# Substitutions in a minibinder against a Leptospira acetyltransferase

The target is a GNAT family acetyltransferase from Leptospira.

Target sequence: MGPGKKNDLPQGWRIVQPEDLQTLIQMEKTVFGKSSWSNYSIQSHIESHPAWIKEEVGYVFYMDLNDFSELLRIGILPGKRKKGEAKNILHTLCDLFPKVILEVSNSNYSAISLYSKLGFLESGRRKSYYGPGEDAILMEKVR

Starting minibinder sequence: MDAFEVLKEKAKKRNFYLERIVSDSGTTWYYLKHKDPRIPPKRYNASPSPEKALAAIEKEIAAN

Structure prediction before any mutation:
Amino acid sequence: MGPGKKNDLPQGWRIVQPEDLQTLIQMEKTVFGKSSWSNYSIQSHIESHPAWIKEEVGYVFYMDLNDFSELLRIGILPGKRKKGEAKNILHTLCDLFPKVILEVSNSNYSAISLYSKLGFLESGRRKSYYGPGEDAILMEKVR
Amino acid sequence: MDAFEVLKEKAKKRNFYLERIVSDSGTTWYYLKHKDPRIPPKRYNASPSPEKALAAIEKEIAAN
């Protein structure tokens, strides 16, 4: 075995560049529709915080907060789901930081299931954060 | 009345949730989130200058 390697990004995934802005705007619209971040929010994020993209597949927005990371957004285009892409890229994120946190609606059962399979555990709740009866579930994975 | 609590009330009037959170390593973070889930949250390191962090938060609240 050669020297130890940090996990590289999975095949096809790369660091977002400023030129990716329009592509990310379109992907966000395709994945989230009316729940999309604004163009300004996407631009502001990629100017100040890390992001990953796999062309024609998906993207990830996260924050590097030194001793932990916060996953802000993950989008996988329709037709590219259920092929392990989200699992692979989130596994990579979890390998880079001793702790990763996120927030998810209590009604988003498929996302909660994915995060649980990756080893995330519920760490708290923000009651009615998304609206009446719709809590934000705080989840974290500690390595 | 401290500056964080004043800003927290100002944030609330503009539909922002502002919290002060200490990480496992002892780093104090300010967490700022608008009630609209389409607006991403922000975190501000209180170190080395809480005053600069609070000023940046005030600018963010005013811009939205």

Every structure and every effect on binding described here is a computational prediction, not a measurement.

## P37V

What happens when P37, in a loop of the starting binder, becomes valine?

Result: Predicted binding is unchanged. P37 rests against the target's Y130, and valine keeps that contact. Both side chains are small and nonpolar, which suggests that the proline ring itself is dispensable here. The starting design remains the template, meaning the best design so far, on which the next mutant is built.

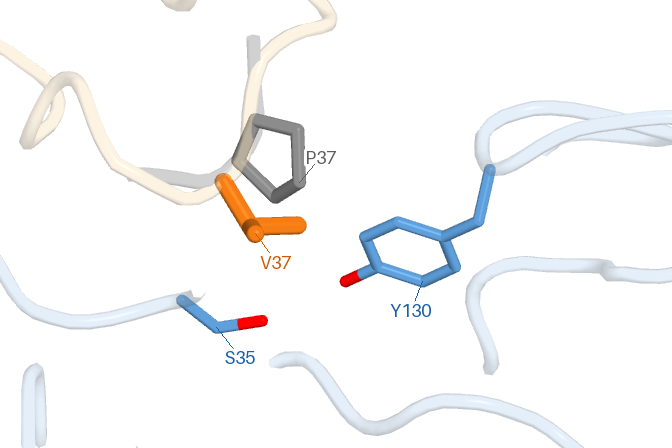
P37V near the target's S35 and Y130, with the old side chain in gray, the new one in orange and target residues in blue. Dashes in these pictures mark polar contacts in a single prediction; only those that persist from model to model count as bonds in the text.

## E51K

Does reversing a charge in the binder's second helix, with E51K, make a difference?

Result: Predicted binding is improved, and this mutant becomes the template. Neither glutamate nor lysine at position 51 keeps a consistent contact with the target. Elsewhere, the binder's K35 now lies against the target's Y129. The benefit may be indirect, but the contacts do not show how it arises.

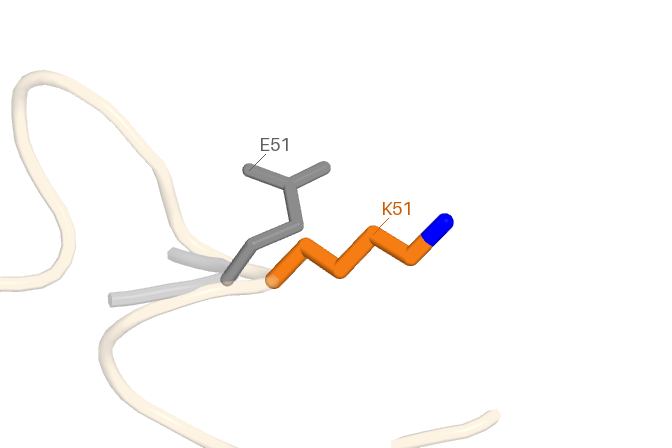
E51K, with no target residue near enough to be shown.

## E5A

What follows from trimming E5, in the binder's first helix, to alanine?

Result: Predicted binding stays about the same. Position 5 has no lasting contact with the target before or after, so removing the carboxylate appears to cost the interface nothing. The template keeps E5.

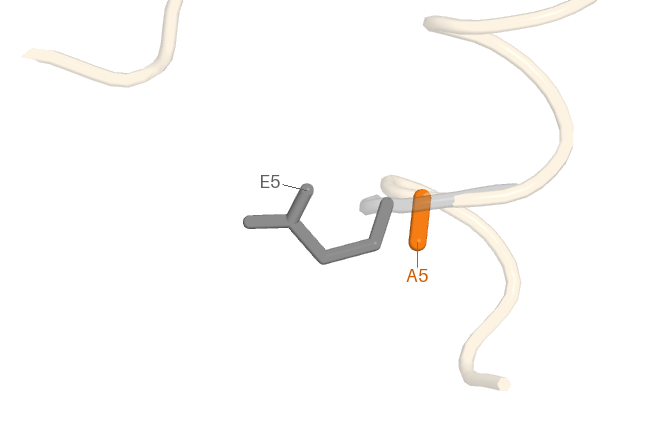
E5A, with no target residue within drawing range.

## K35Y

How does the binder fare with tyrosine in place of its loop residue K35?

Result: K35Y is predicted to weaken binding and is not kept. The lysine lies against the target's Y129, whereas the tyrosine only grazes it. The binder's Y17 also loses its packing against the target's R126. Two aromatic rings can pair well, but only if their geometry allows it, and the flexible lysine may reach Y129 more easily in this template.

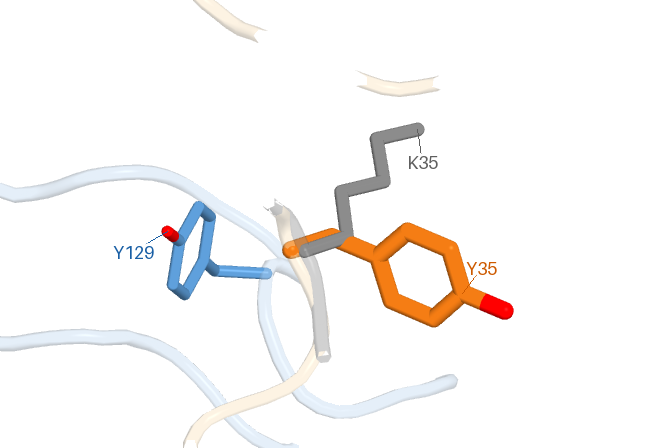
K35Y beside the target's Y129.

## P40V

What is the effect of exchanging the binder's P40, in the loop before the third strand, for valine?

Result: Predicted binding is greatly reduced, so P40 stays. The proline sits against the target's W37 and S41. With valine, the binder cannot be placed on the target with any confidence, leaving no new contacts to interpret. Proline restricts the backbone and often fits well against aromatic rings, so the substitution may disturb the loop's shape, its fit to W37 or both.

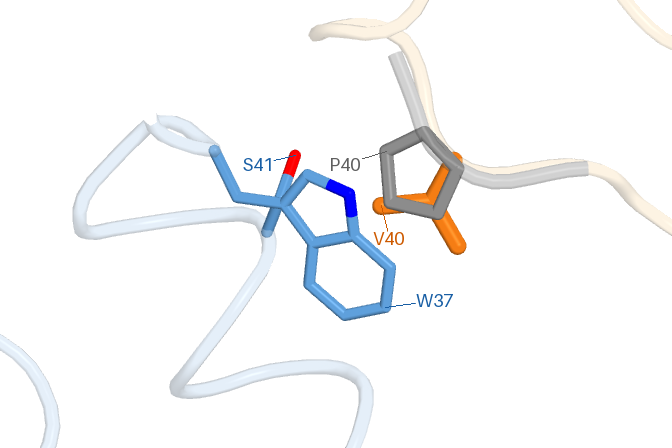
P40V with the target's W37 and S41.

## D24N

Does it matter if the binder's loop residue D24 becomes asparagine, its neutral counterpart?

Result: D24N is predicted to weaken binding greatly, and the template keeps D24. Both residues form a backbone hydrogen bond with the target's D67. The neighboring binder residue S25 stops packing against D67, while the binder's E19 gains a salt bridge to the target's R126. These shifts hardly explain so large an effect. The aspartate's charge may help shape the loop or suit its surroundings on the target.

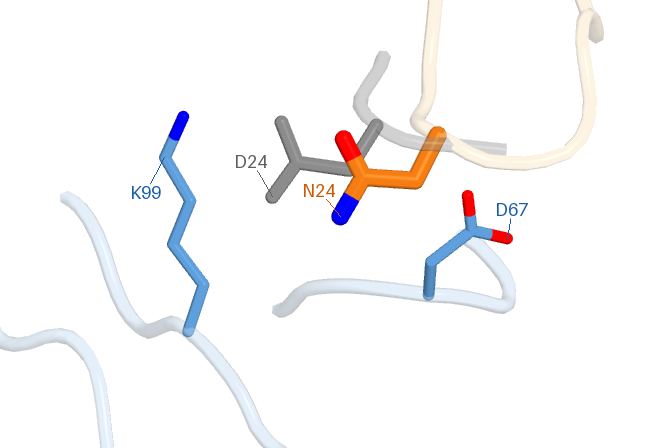
D24N near the target's D67 and K99.

## P37Y

What happens when the binder's loop position 37 receives a large aromatic side chain, in P37Y?

Result: Predicted binding is reduced, and P37 is retained. Tyrosine preserves the contact with the target's Y130 and adds packing and a hydrogen bond to the target's S35. The binder's E19 also gains its salt bridge to the target's R126. However, the binder's K35 comes away from the target's Y129, and its R38 from the target's S36. Since valine is tolerated here, the likely problem is bulk that displaces neighboring loop residues.

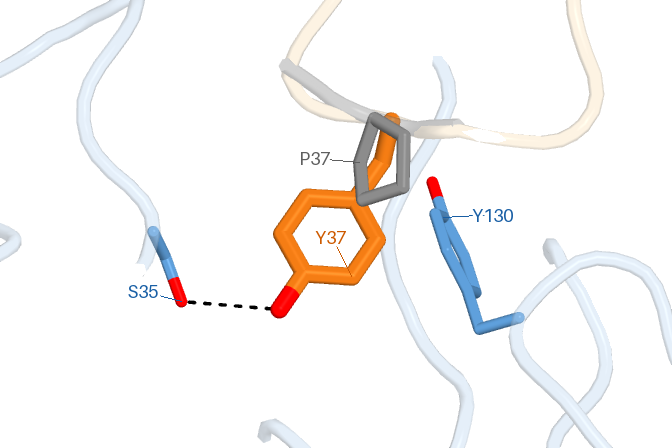
P37Y with the target's S35 and Y130.

## R43W

How does replacing R43, on the binder's third strand, with tryptophan affect the design?

Result: Predicted binding is greatly improved. Arginine lies against the target's M63, L65 and F68 and forms a salt bridge with its E70. Tryptophan keeps those nonpolar contacts, extends the packing to E70 and I101 of the target, and exchanges the salt bridge for a hydrogen bond to E70. The binder's E19 also gains a salt bridge to the target's R126.

This patch of the target is mostly hydrophobic, with an acidic residue alongside. The broad indole ring probably covers it better than arginine does, while its NH still offers E70 a partner. The mutant becomes the template, which now carries E51K and R43W.

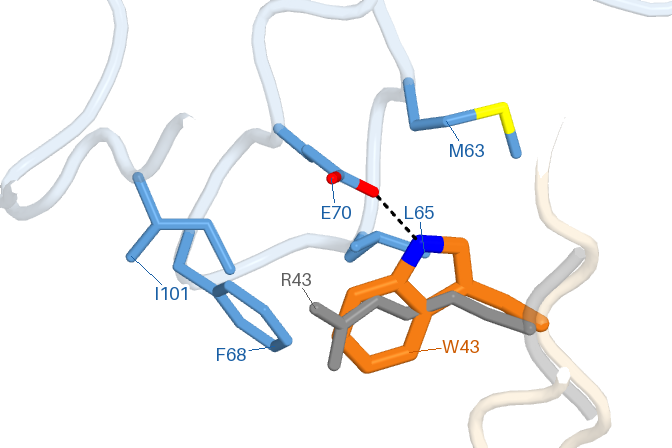
R43W among the target's M63, L65, F68, E70 and I101.

## N64Q

Does lengthening the side chain of the binder's C-terminal residue, with N64Q, have an effect?

Result: Predicted binding is unchanged. Neither amide settles against the target, so the extra methylene group seems to have nothing to add. N64 stays in the template.

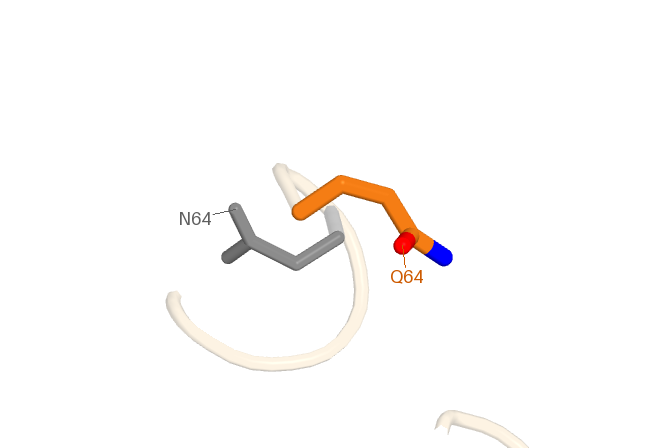
N64Q, with no target residue close enough to appear.

## H34V

What does valine do in place of H34, on the binder's second strand?

Result: H34V makes no appreciable difference to predicted binding and is not carried forward. Histidine and valine both make a backbone hydrogen bond with the target's Y129. A bond made through the main chain can survive a change of side chain as long as the strand stays in place.

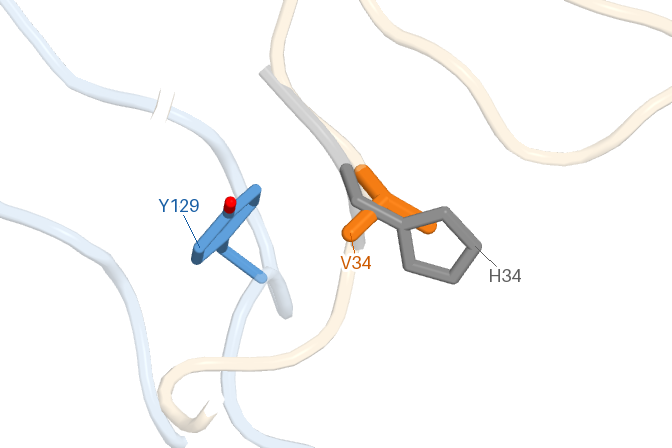
H34V next to the target's Y129.

## K35F

How does the current template respond to phenylalanine at the binder's loop position 35?

Result: Predicted binding is about the same, and K35 is kept. In this template the lysine only brushes the target's Y129, as does phenylalanine. K35Y was made in an earlier template, where lysine had a closer contact to lose. The two outcomes may therefore reflect the different templates and cannot be assigned simply to tyrosine's hydroxyl group.

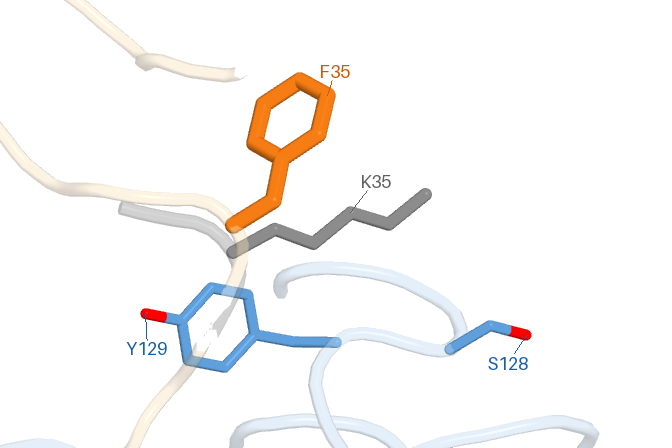
K35F near the target's S128 and Y129.

## E60V

What comes of swapping E60, in the binder's second helix, for nonpolar valine?

Result: The substitution leaves predicted binding unchanged. Neither residue holds a contact with the target, so the added hydrophobic surface appears to have no partner there. The template keeps E60.

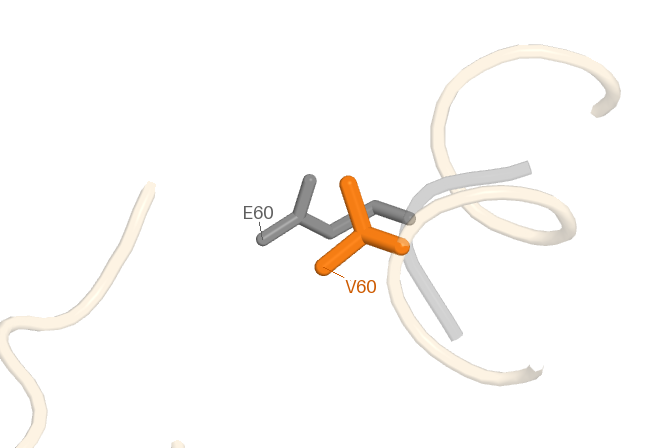
E60V, with no target residue near enough to be drawn.

## H34Q

What if the binder's strand residue H34 becomes glutamine, which is polar and flexible?

Result: Predicted binding is unchanged, and H34 remains. The backbone hydrogen bond to the target's Y129 persists. Histidine, valine and glutamine differ in shape and polarity yet perform alike, supporting the inference that this position contributes mainly through its backbone.

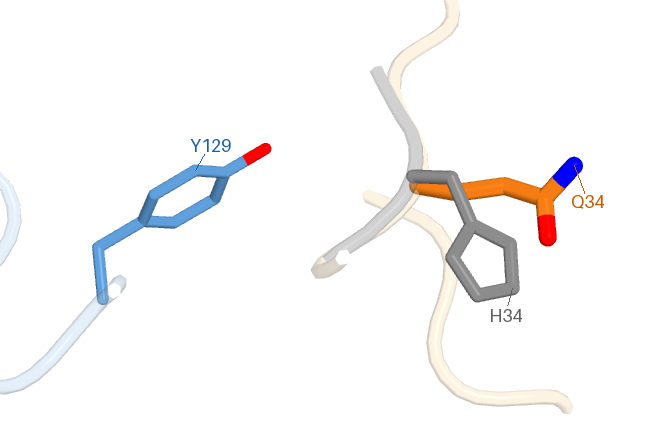
H34Q beside the target's Y129.

## R38A

What is the effect of cutting the binder's loop residue R38 back to alanine?

Result: R38A is predicted to neither strengthen nor weaken binding appreciably. Arginine touches the target's S35 and S36, and alanine retains only the S35 contact. The long side chain and its positive charge thus seem to contribute little, despite lying at the interface. The substitution is not adopted.

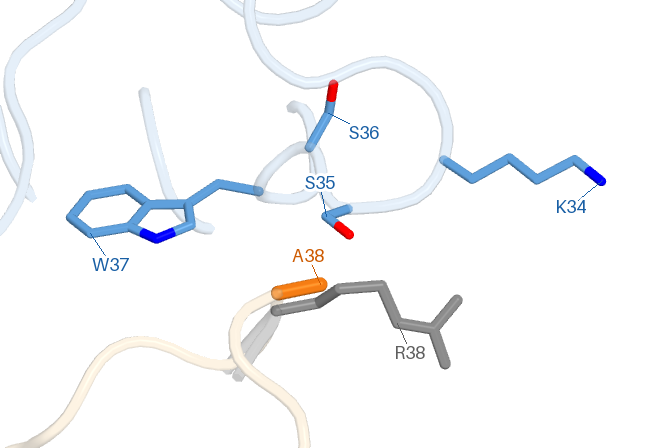
R38A with the target's K34, S35, S36 and W37.

## P40E

How does the binder fare with glutamate replacing its loop residue P40?

Result: Predicted binding is reduced, so the template keeps P40. Glutamate still meets the target's W37, but it gives up the target's S41 for packing and a hydrogen bond with H45. Elsewhere, the binder's Y31 loses its hydrogen bond to the target's E103. Both a nonpolar and a charged replacement fare worse than proline, which suggests that its ring shape or backbone constraint is what matters.

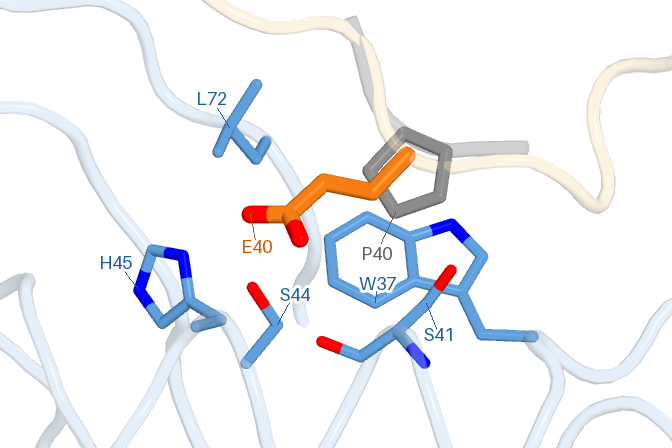
P40E among the target's W37, S41, S44, H45 and L72.

## S23Y

What happens when S23, on the binder's first strand, is enlarged to tyrosine?

Result: S23Y is predicted to weaken binding greatly and is not kept. Serine forms a hydrogen bond with the target's D67 and touches its F68, whereas tyrosine keeps only the F68 contact. The binder's D24 and S25 both lose their backbone hydrogen bonds to D67, and S25 no longer packs against it. The large ring probably does not fit where serine does and pushes the adjoining loop away.

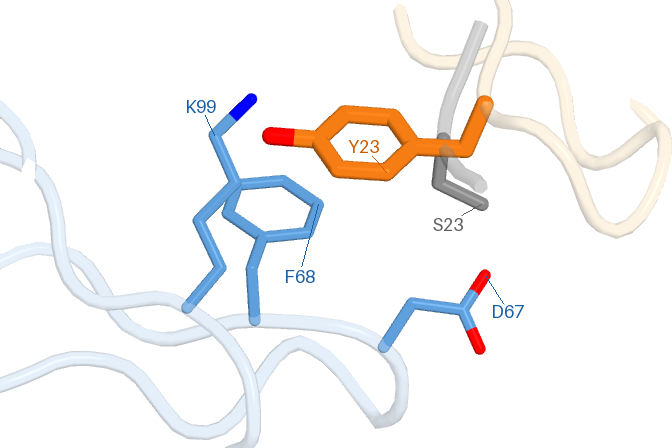
S23Y near the target's D67, F68 and K99.

## The final design: E51K and R43W

The best design overall carries E51K and R43W. Its predicted binding is greatly improved over that of the starting design, and its interface is modelled with confidence.

Final sequence: MDAFEVLKEKAKKRNFYLERIVSDSGTTWYYLKHKDPRIPPKWYNASPSPKKALAAIEKEIAAN

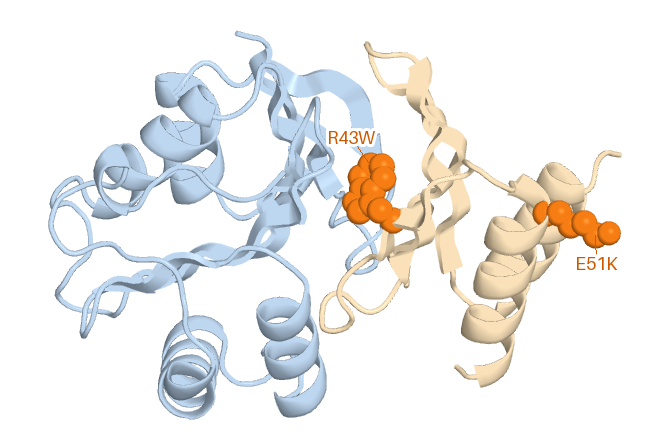
The whole final complex, with the target in pale blue, the binder in pale orange and the side chains introduced by E51K and R43W as orange spheres.

## What this target wants from a binder

The predictions favor a large aromatic side chain that can donate a hydrogen bond at binder position 43. Tryptophan there covers the target's M63, L65, F68 and I101 and bonds to its E70, while the binder's W29 shares the L65 and F68 surface. They also favor lysine over glutamate at binder position 51, for reasons the contacts leave open.

Around the target's D67, the predictions favor a small hydrogen-bonding serine at binder position 23 and aspartate at 24, with S25 completing the contacts. Against the target's W37 and S41, they favor proline at binder position 40. Binder position 37, next to the target's Y130, does best with a compact residue such as proline or valine.

The modelled interface also pairs the binder's Y17 and E19 with the target's R126, its Y31 with E70 and E103, its K33 with E103 and Y129, and its P41 with L72. These binder positions, like S25 and W29, were not varied, so their preferences are untested. The substitutions tried at binder positions 5, 34, 38, 60 and 64 make little predicted difference.

The predictions argue against bulky tyrosine at binder positions 23 and 37, neutralizing D24 to asparagine and replacing P40, and they show no benefit from an aromatic ring at 35. Added contacts are favored when the surrounding ones survive, as with R43W, and disfavored when they come at the expense of others, as with P37Y and P40E.